# Varying a nanobody against a clostridial ubiquitin-like domain

The target was a ubiquitin-like domain-containing protein from Clostridia.

Target sequence: METIIVELFVPATSSTFDFQLPSTGRVCDIVNEIIRILEATQQNLQFDKELPVLCDLEHGRSLNPAAFIAQTGIHDGSRLMLI

Starting nanobody, numbered sequentially along the chain: EVQLVESGGGLVQAGDSLRLSCTASGRTISNDIIAWFRQAPGKEREFVSVIMVSSGRSDYADSVRGRFSISADSAKNTVYLQMNSLKPEDTAVYYCAVIKNIGSSGSGGVLDADHWGQGTQVTVSS

Structure prediction before any mutation:
């Protein structure tokens, strides 16, 4: 499985993380995996029932959750935000 | 060239409220992500709150969650930070910034803010 490494700002933690994301699959599935990892590794972090939005900070836009990651222009070193 | 101007700070007592404004000029911010930060003397700048202006989605640092509220008025090109139940620990210079990736090299920081303003001082006495 090919992967990319991104910088992810998570305001709920006031922190930035380096994440290894798959280069394939849908944005929504990738967001769910990110949430699972953050909830498992960060004390007292719980996301609401509504899926957070993954944003591309370079272009100032949210990613479509139904899109495949390959269609988004996200690459190694992309700066993202989960809000 | 975008410029952000913070205003609304002042000296208040614990338990009081203040509303800060972050007004942009040079371009519209309706598609931007705007954040508030603060820096107390001798401390590092810390994240306070963020908003996606287009959708109104927002989030907060734990230290201010439930007390502060961020909002945007796209027509006025302005983001607000409503600060309620202020504590002496909230004393700081408050800054707003556009969150974006600047330059071709990509800095290693989470928030790239080449456009830090002078900020607005908030002082909360007990």
């Amino acid at each position: 499985m090919e992967t990319i490494i991104v910088e992810l700002f998570v305001p709920a933690t006031s922190s930035t993380f380096d994440f290894q994301l798959p280069s394939t699959g849908r944005v929504c599935d990738i967001v769910n995996e990110i949430i699972r990892i953050l909830e498992a590794t960060q004390q007292n972090l719980q996301f609401d029932k509504e899926l957070p939005v993954l944003c591309d900070l370079e272009h100032g836009r949210s990613l479509n959750p139904a899109a495949f990651i390959a269609q988004t222009g996200i690459h190694d070193g992309s700066r993202l935000m989960l809000i | 060239e975008v410029q952000l101007v913070e205003s609304g700070g002042g000296l208040v007592q614990a338990g009081d409220s203040l509303r800060l404004s972050c007004t942009a000029s040079g371009r519209t911010i309706s598609n931007d992500i705007i954040a508030w930060f603060r820096q107390a003397p001798g401390k590092e700048r810390e994240f306070v709150s963020v908003i996606m202006v287009s959708s109104g989605r927002s989030d907060y640092a734990d230290s201010v969650r439930g007390r502060f509220s961020i909002s945007a008025d796209s027509a006025k090109n302005t983001v607000y930070l409503q600060m309620n139940s202020l504590k002496p620990e909230d004393t700081a210079v408050y800054y707003c910034a556009v969150i974006k990736n600047i330059g071709s090299s990509g800095s290693g920081g989470v928030l790239d803010a080449d456009h830090w303003g002078q900020g607005t001082q908030v002082t909360v006495s007990s």

All structures and binding effects described here were predicted by computation, and none was measured.

## CDR2 and CDR3 near target Ile83 and Arg79

The first mutant changed binder Arg57 to Val in CDR2. The arginine formed a salt bridge with target Glu50, lay against Val53 and Ile83, and hydrogen-bonded to the Ile83 backbone. This mutant was predicted to bind far more loosely than the starting design, which remained the template. No reliable complex emerged, probably because valine lacks arginine's reach, charge and side-chain hydrogen-bond donors.

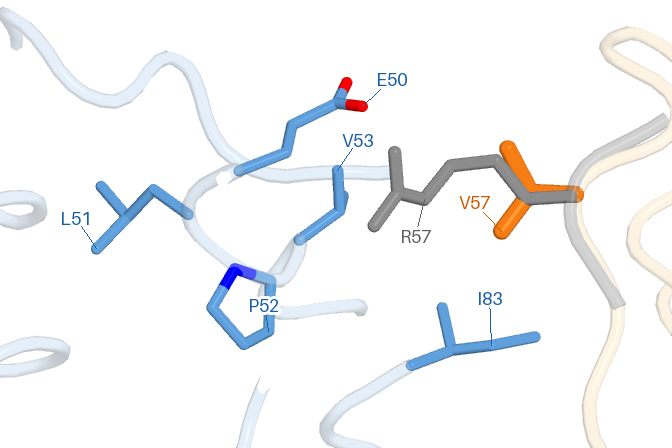
Arg57 to Val near target Glu50, Val53 and Ile83, with the old side chain gray, the new one orange and target residues blue. Each close-up shows one of several predicted models, with close polar atoms joined by dashes; the text goes by what most predictions agree on, which may be fewer bonds.

In CDR3, binder Ile99 touched target Leu57, while binder Asn101 contacted Glu58 and hydrogen-bonded to Arg79. Introducing Ile99 to Phe with Asn101 to Met brought a steep decline in predicted binding. The model could not place this mutant with confidence. Two larger side chains may have crowded the loop, but their effects could not be separated.

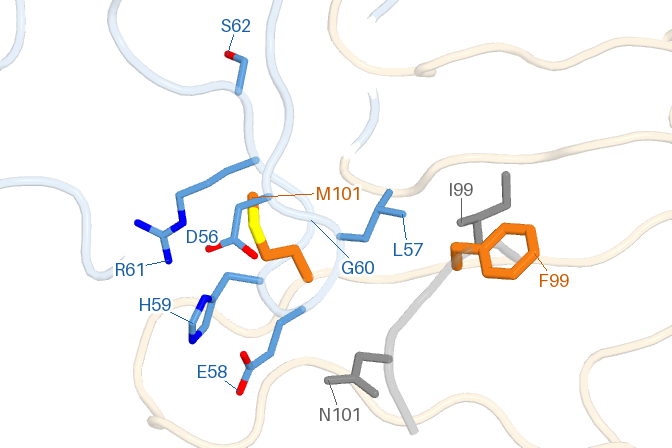
Ile99 to Phe and Asn101 to Met near target Leu57 and Glu58.

Binder Arg57 to Tyr, at the salt bridge, was paired with Leu111 to Tyr, where the leucine rested on target Phe9. The mutant was expected to bind much less tightly than the template. Its position on the target was unresolved. Losing the arginine could explain this, leaving the effect of Tyr111 unknown.

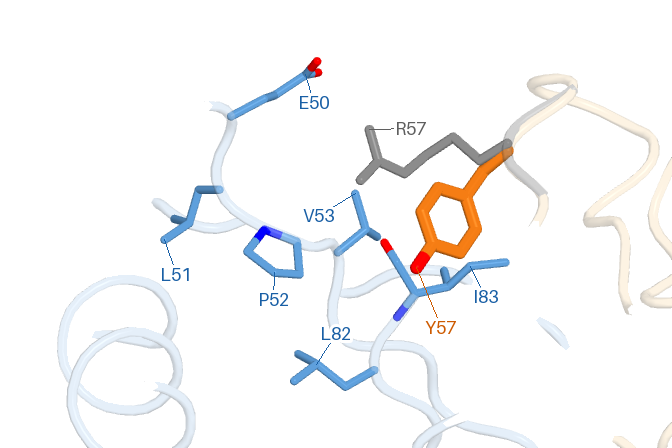
Arg57 to Tyr near target Glu50, Val53 and Ile83.

## The target's strands and neighboring loops

Binder Val110 to Ile lengthened a CDR3 side chain that touched target Phe9 and Thr16. Predicted affinity stood level with that of the template, which was retained. Isoleucine kept Phe9 but lost Thr16, and the hydrogen bond to target Arg79 passed from binder Asn101 to the backbone of Ile102. The extra carbon apparently rearranged contacts without net benefit.

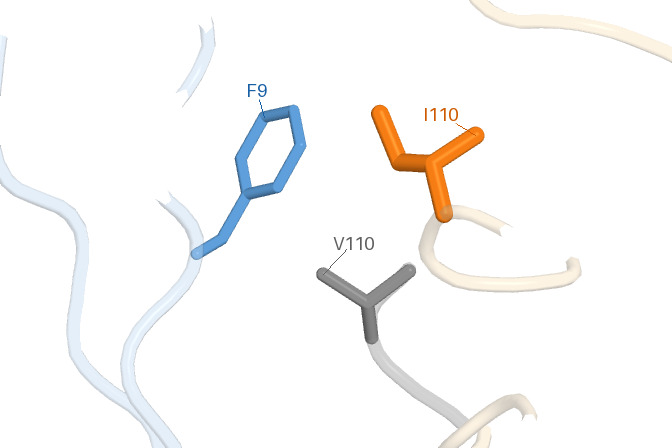
Val110 to Ile beside target Phe9.

Binder Ile33 to Leu, in CDR1, came with Asp112 to Asn. The isoleucine lay against target Met81, and the aspartate only grazed Arg79. In the model, this mutant bound about as well as the template and was not kept. Leu33 brushed target Cys55, Leu57 and Ile83, while Asn112 made no lasting contact. Binder Ile102 gained target Leu57, perhaps offsetting the loss of binder Met52's contact with Cys55 and Asp59's with Ala12.

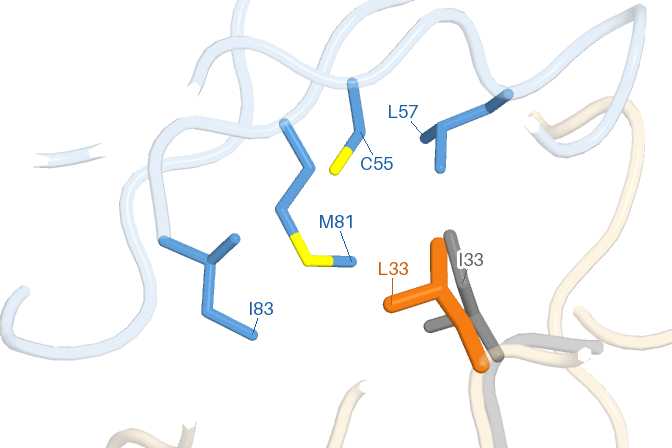
Ile33 to Leu near target Cys55, Leu57, Met81 and Ile83.

Another mutant combined binder Arg57 to Tyr, at the contact with target Glu50, with Ser107 to Tyr, where the serine hydrogen-bonded to target Arg79. The result was a sharp fall in computed binding, with no dependable docking arrangement. Both substitutions put bulky rings at polar contacts, although the missing arginine alone might have been enough.

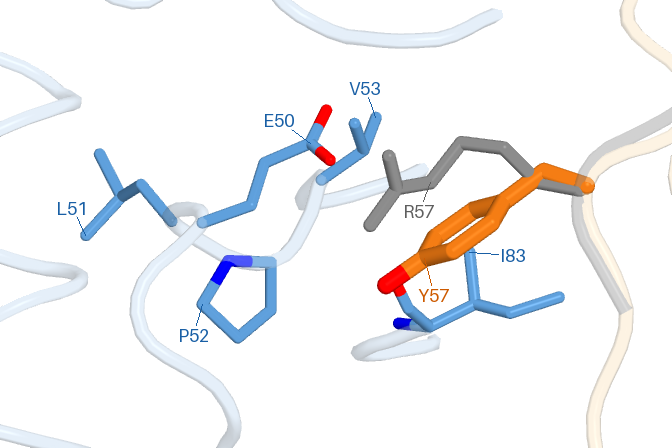
Arg57 to Tyr among target Glu50, Leu51, Val53 and Ile83.

Binder Met52 to Phe was tried with Gly109 to Thr. The methionine nestled against target Cys55 and Ile83, and the glycine skimmed Glu7 and Arg79. The mutant was predicted to bind less tightly, so the template stayed. Phe52 added target Gly60 and Met81, and Thr109 reached Thr16. However, the binder shifted, separating its Ile33 from target Met81 and its Val50 from Pro11, and breaking its Asp59 hydrogen bond to Ala12. The added bulk seems to have won local contacts at the expense of the overall fit.

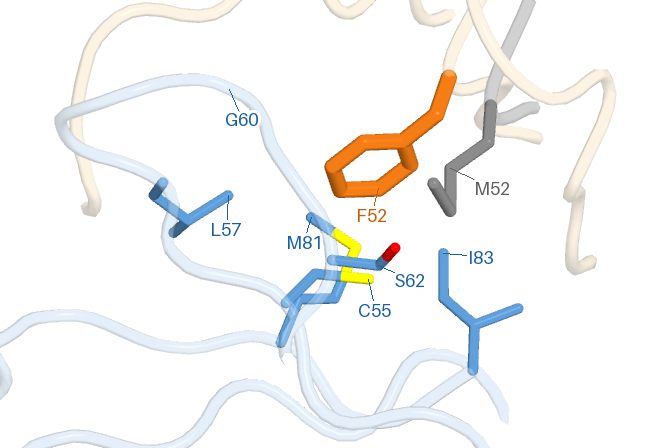
Met52 to Phe near target Cys55, Gly60, Met81 and Ile83.

## CDR3 and CDR1 around target Phe9 and Leu57

Binder Ile102 to Leu altered a residue with no persistent target contact, and the accompanying Leu111 to Met altered one that rested on target Phe9. Predicted affinity rose above that of the template, and this mutant became the new template. The Leu102 backbone hydrogen-bonded to target Arg79, but Met111 left Phe9, and binder Asn101 released Glu58 and Arg79. These contacts did not readily explain the gain, and neither substitution was tested alone.

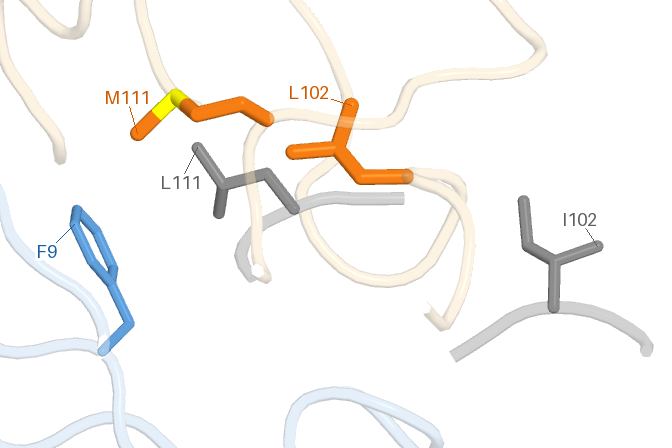
Ile102 to Leu and Leu111 to Met, with target Phe9.

Next came binder Lys100 to Arg with Val110 to Gly. The lysine lightly brushed target Leu57, Glu58, Gly60 and Arg79, and the valine no longer held any contact. Modelled binding was essentially unchanged, and the template was kept. Arg100 stayed peripheral and Gly110 made no regular contact, suggesting that neither side chain mattered much here.

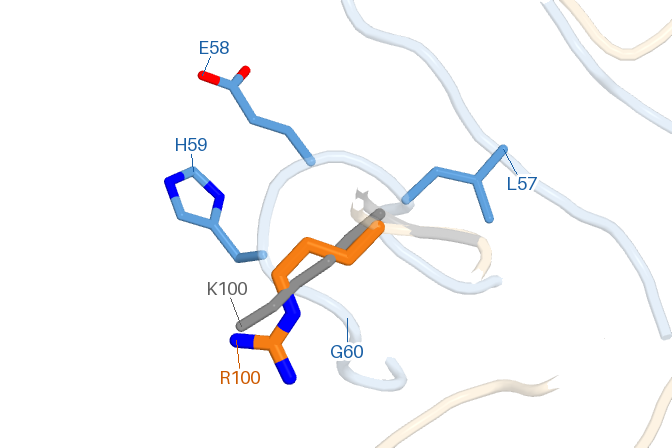
Lys100 to Arg near target Leu57, Glu58 and Gly60.

In CDR1, binder Asn31 grazed target Gly60, while binder Ile33 lay against Gly60 and Met81. Introducing Asn31 to Val and Ile33 to Trp produced a large drop in predicted binding. No trustworthy complex was obtained. Tryptophan may have been too large for a site that had accepted leucine, though Val31 could have contributed.

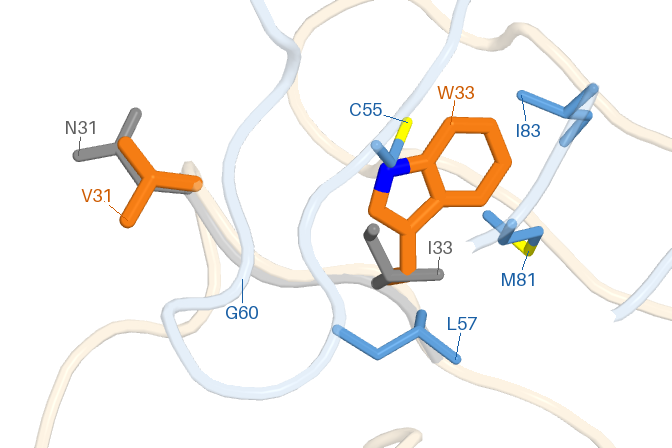
Asn31 to Val and Ile33 to Trp near target Cys55, Gly60 and Met81.

Binder Ser105 to Glu and Gly108 to Glu replaced residues that only skimmed target Glu7 and Thr16, respectively. This mutant was computed to bind far less tightly than the template, and its placement was uncertain. Negative charge near target Glu7 may have been repelled, or the loop may have needed glycine's flexibility.

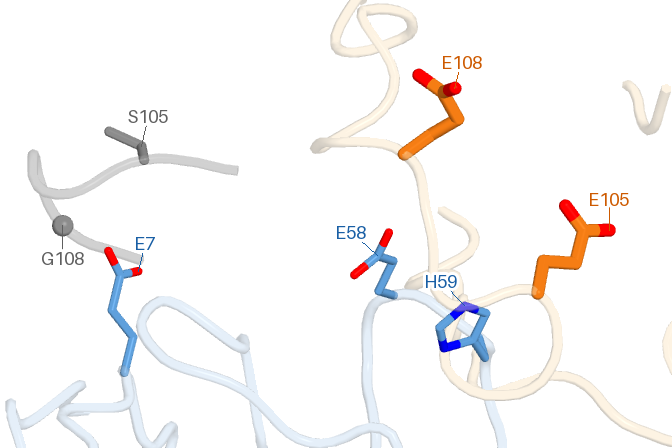
Ser105 to Glu and Gly108 to Glu, with target Glu7, Glu58 and His59.

Binder Val110 to Gly was then combined with Met111 to Leu, at two positions without stable target contacts. Predicted affinity exceeded that of the template, and both substitutions were carried forward. The restored Leu111 settled on target Phe9, and Gly110 grazed Phe9 and Thr16. Binder Leu102 gained target Glu7, while binder Asn101 recovered its hydrogen bond to Arg79. Since Gly110 had appeared in a neutral mutant, leucine's fit against the aromatic ring was a plausible cause, though the pair may have acted together.

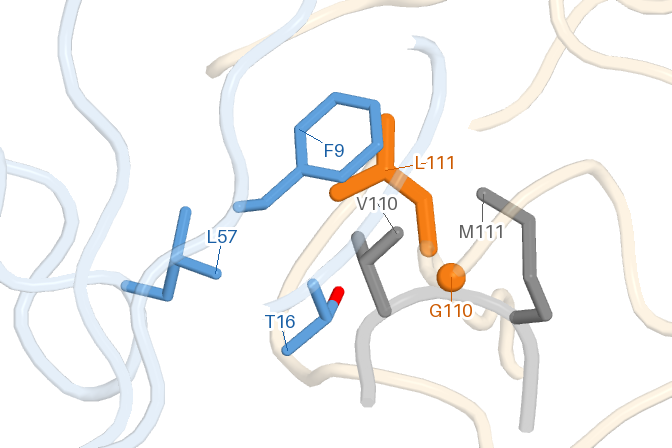
Val110 to Gly and Met111 to Leu near target Phe9 and Thr16.

## Polar contacts and the adjoining hydrophobic surface

Binder Arg57 to Trp replaced a side chain that now hydrogen-bonded to the backbones of target Leu51 and Ile83 and leaned on Val53 and Ile83. The mutant was predicted to bind much more loosely, and no convincing complex formed in the model. Like valine and tyrosine, tryptophan presumably could not reproduce arginine's flexible reach and charged, hydrogen-bonding tip.

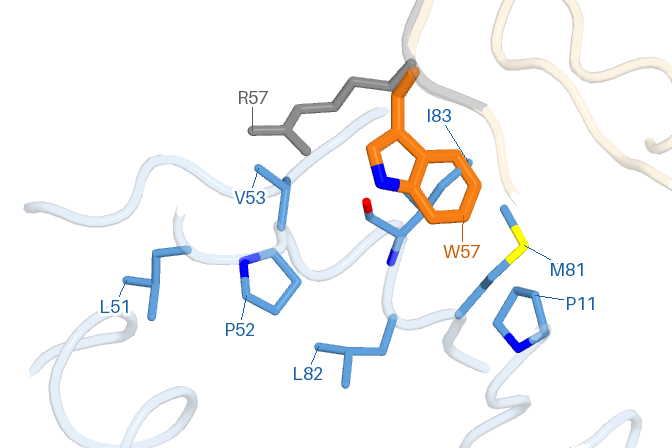
Arg57 to Trp near target Leu51, Val53 and Ile83.

Binder Asn101 to Gly removed a side chain that touched and hydrogen-bonded to target Arg79. This brought an improvement in predicted binding, and the mutant became the template. Gly101 only brushed target Leu57, and binder Ile33 lost a contact with Cys55, but the backbone of binder Gly109 gained a hydrogen bond to target Thr16. Glycine may have let CDR3 settle into a shape worth more than the asparagine's bond, which had come and gone in earlier mutants.

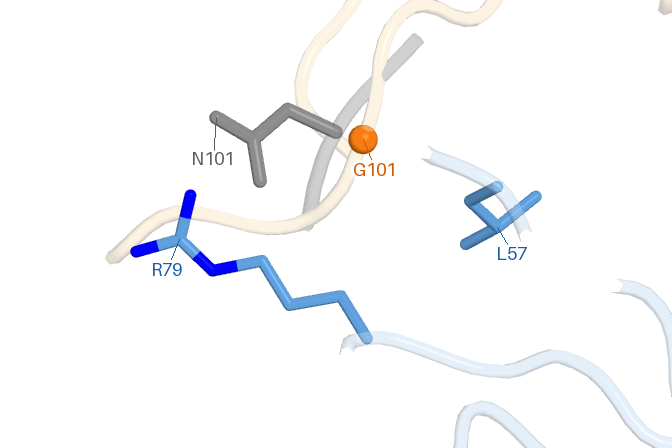
Asn101 to Gly near target Leu57 and Arg79.

Binder Asp59 to Leu was paired with Gly109 to Ser. The aspartate touched target Pro11, and the glycine made the backbone bond to Thr16. The mutant was expected to bind far less tightly than the template and could not be positioned reliably. Together with the earlier threonine, this hinted that position 109 suited glycine, but both mutants carried a second substitution, and losing Asp59 might have mattered as much.

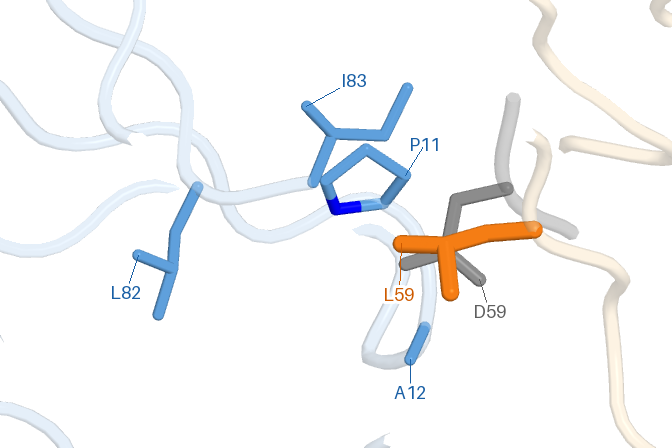
Asp59 to Leu near target Pro11 and Ala12.

Binder Ile33 to Phe was combined with Leu102 to Phe. The isoleucine touched target Met81, and the leucine lay against Glu7, Phe9, Leu57 and Arg79. Computed affinity fell far below that of the template. Phe33 traded Met81 for target Cys55, Leu57, Gly60 and Ile83, while Phe102 kept the leucine's partners and added Thr16. Binder Ile99 gained target Leu57, but binder Met52 lost Ile83. The broader contact did not explain the decline, although the rings may have strained the fit.

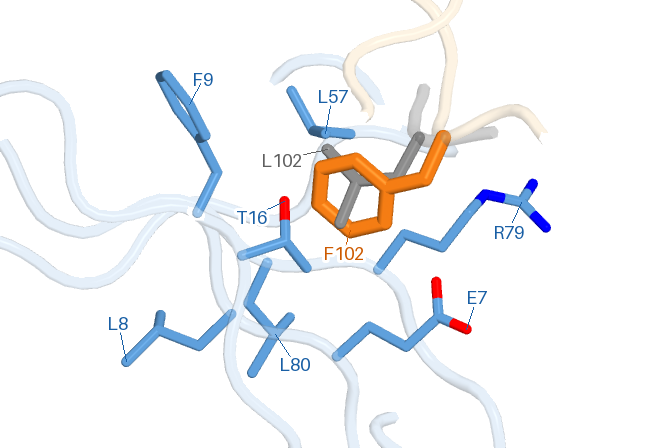
Leu102 to Phe among target Glu7, Phe9, Thr16, Leu57 and Arg79.

## The assembled interface

The best design carried Asn101 to Gly, Ile102 to Leu and Val110 to Gly, with Leu111 restored. Its interface was modelled with confidence, and it was predicted to bind far better than the starting nanobody.

Final sequence: EVQLVESGGGLVQAGDSLRLSCTASGRTISNDIIAWFRQAPGKEREFVSVIMVSSGRSDYADSVRGRFSISADSAKNTVYLQMNSLKPEDTAVYYCAVIKGLGSSGSGGGLDADHWGQGTQVTVSS

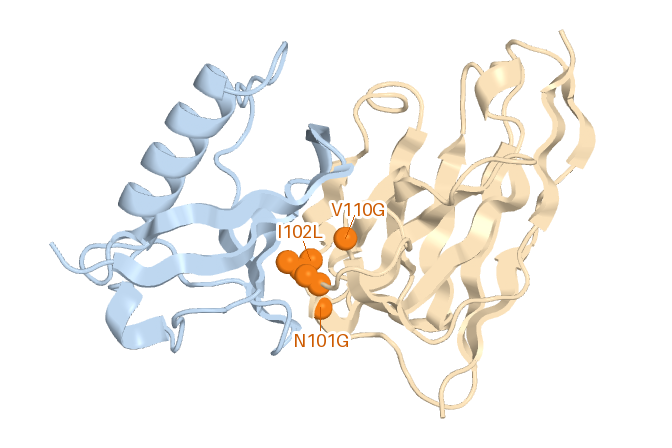
The whole final complex, with the target pale blue, the binder pale orange and side chains that differ from the start as orange spheres.

The predictions favored arginine at binder position 57, where it could pair with target Glu50 and hydrogen-bond to the Leu51 and Ile83 backbones. Every mutant that replaced it fared far worse.

Around it, they favored keeping the hydrophobic contacts: binder Ile33 and Val50 on target Met81, Met52 on Cys55 and Ile83, and framework Phe47 on Phe9, Pro11 and Ser14, with the polar Asp59 beside Pro11. In CDR3, the preferred arrangement set Leu102 and Leu111 against target Phe9, with glycines at 101, 109 and 110 that probably helped the loop reach Thr16.

The models argued against adding aromatic bulk at binder positions 33, 52, 99, 102, 107 and 111, or glutamates at 105 and 108, although all of that evidence came from paired substitutions. Overall, they favored a long, positively charged side chain near target Glu50 and a flexible loop presenting leucines to target Phe9.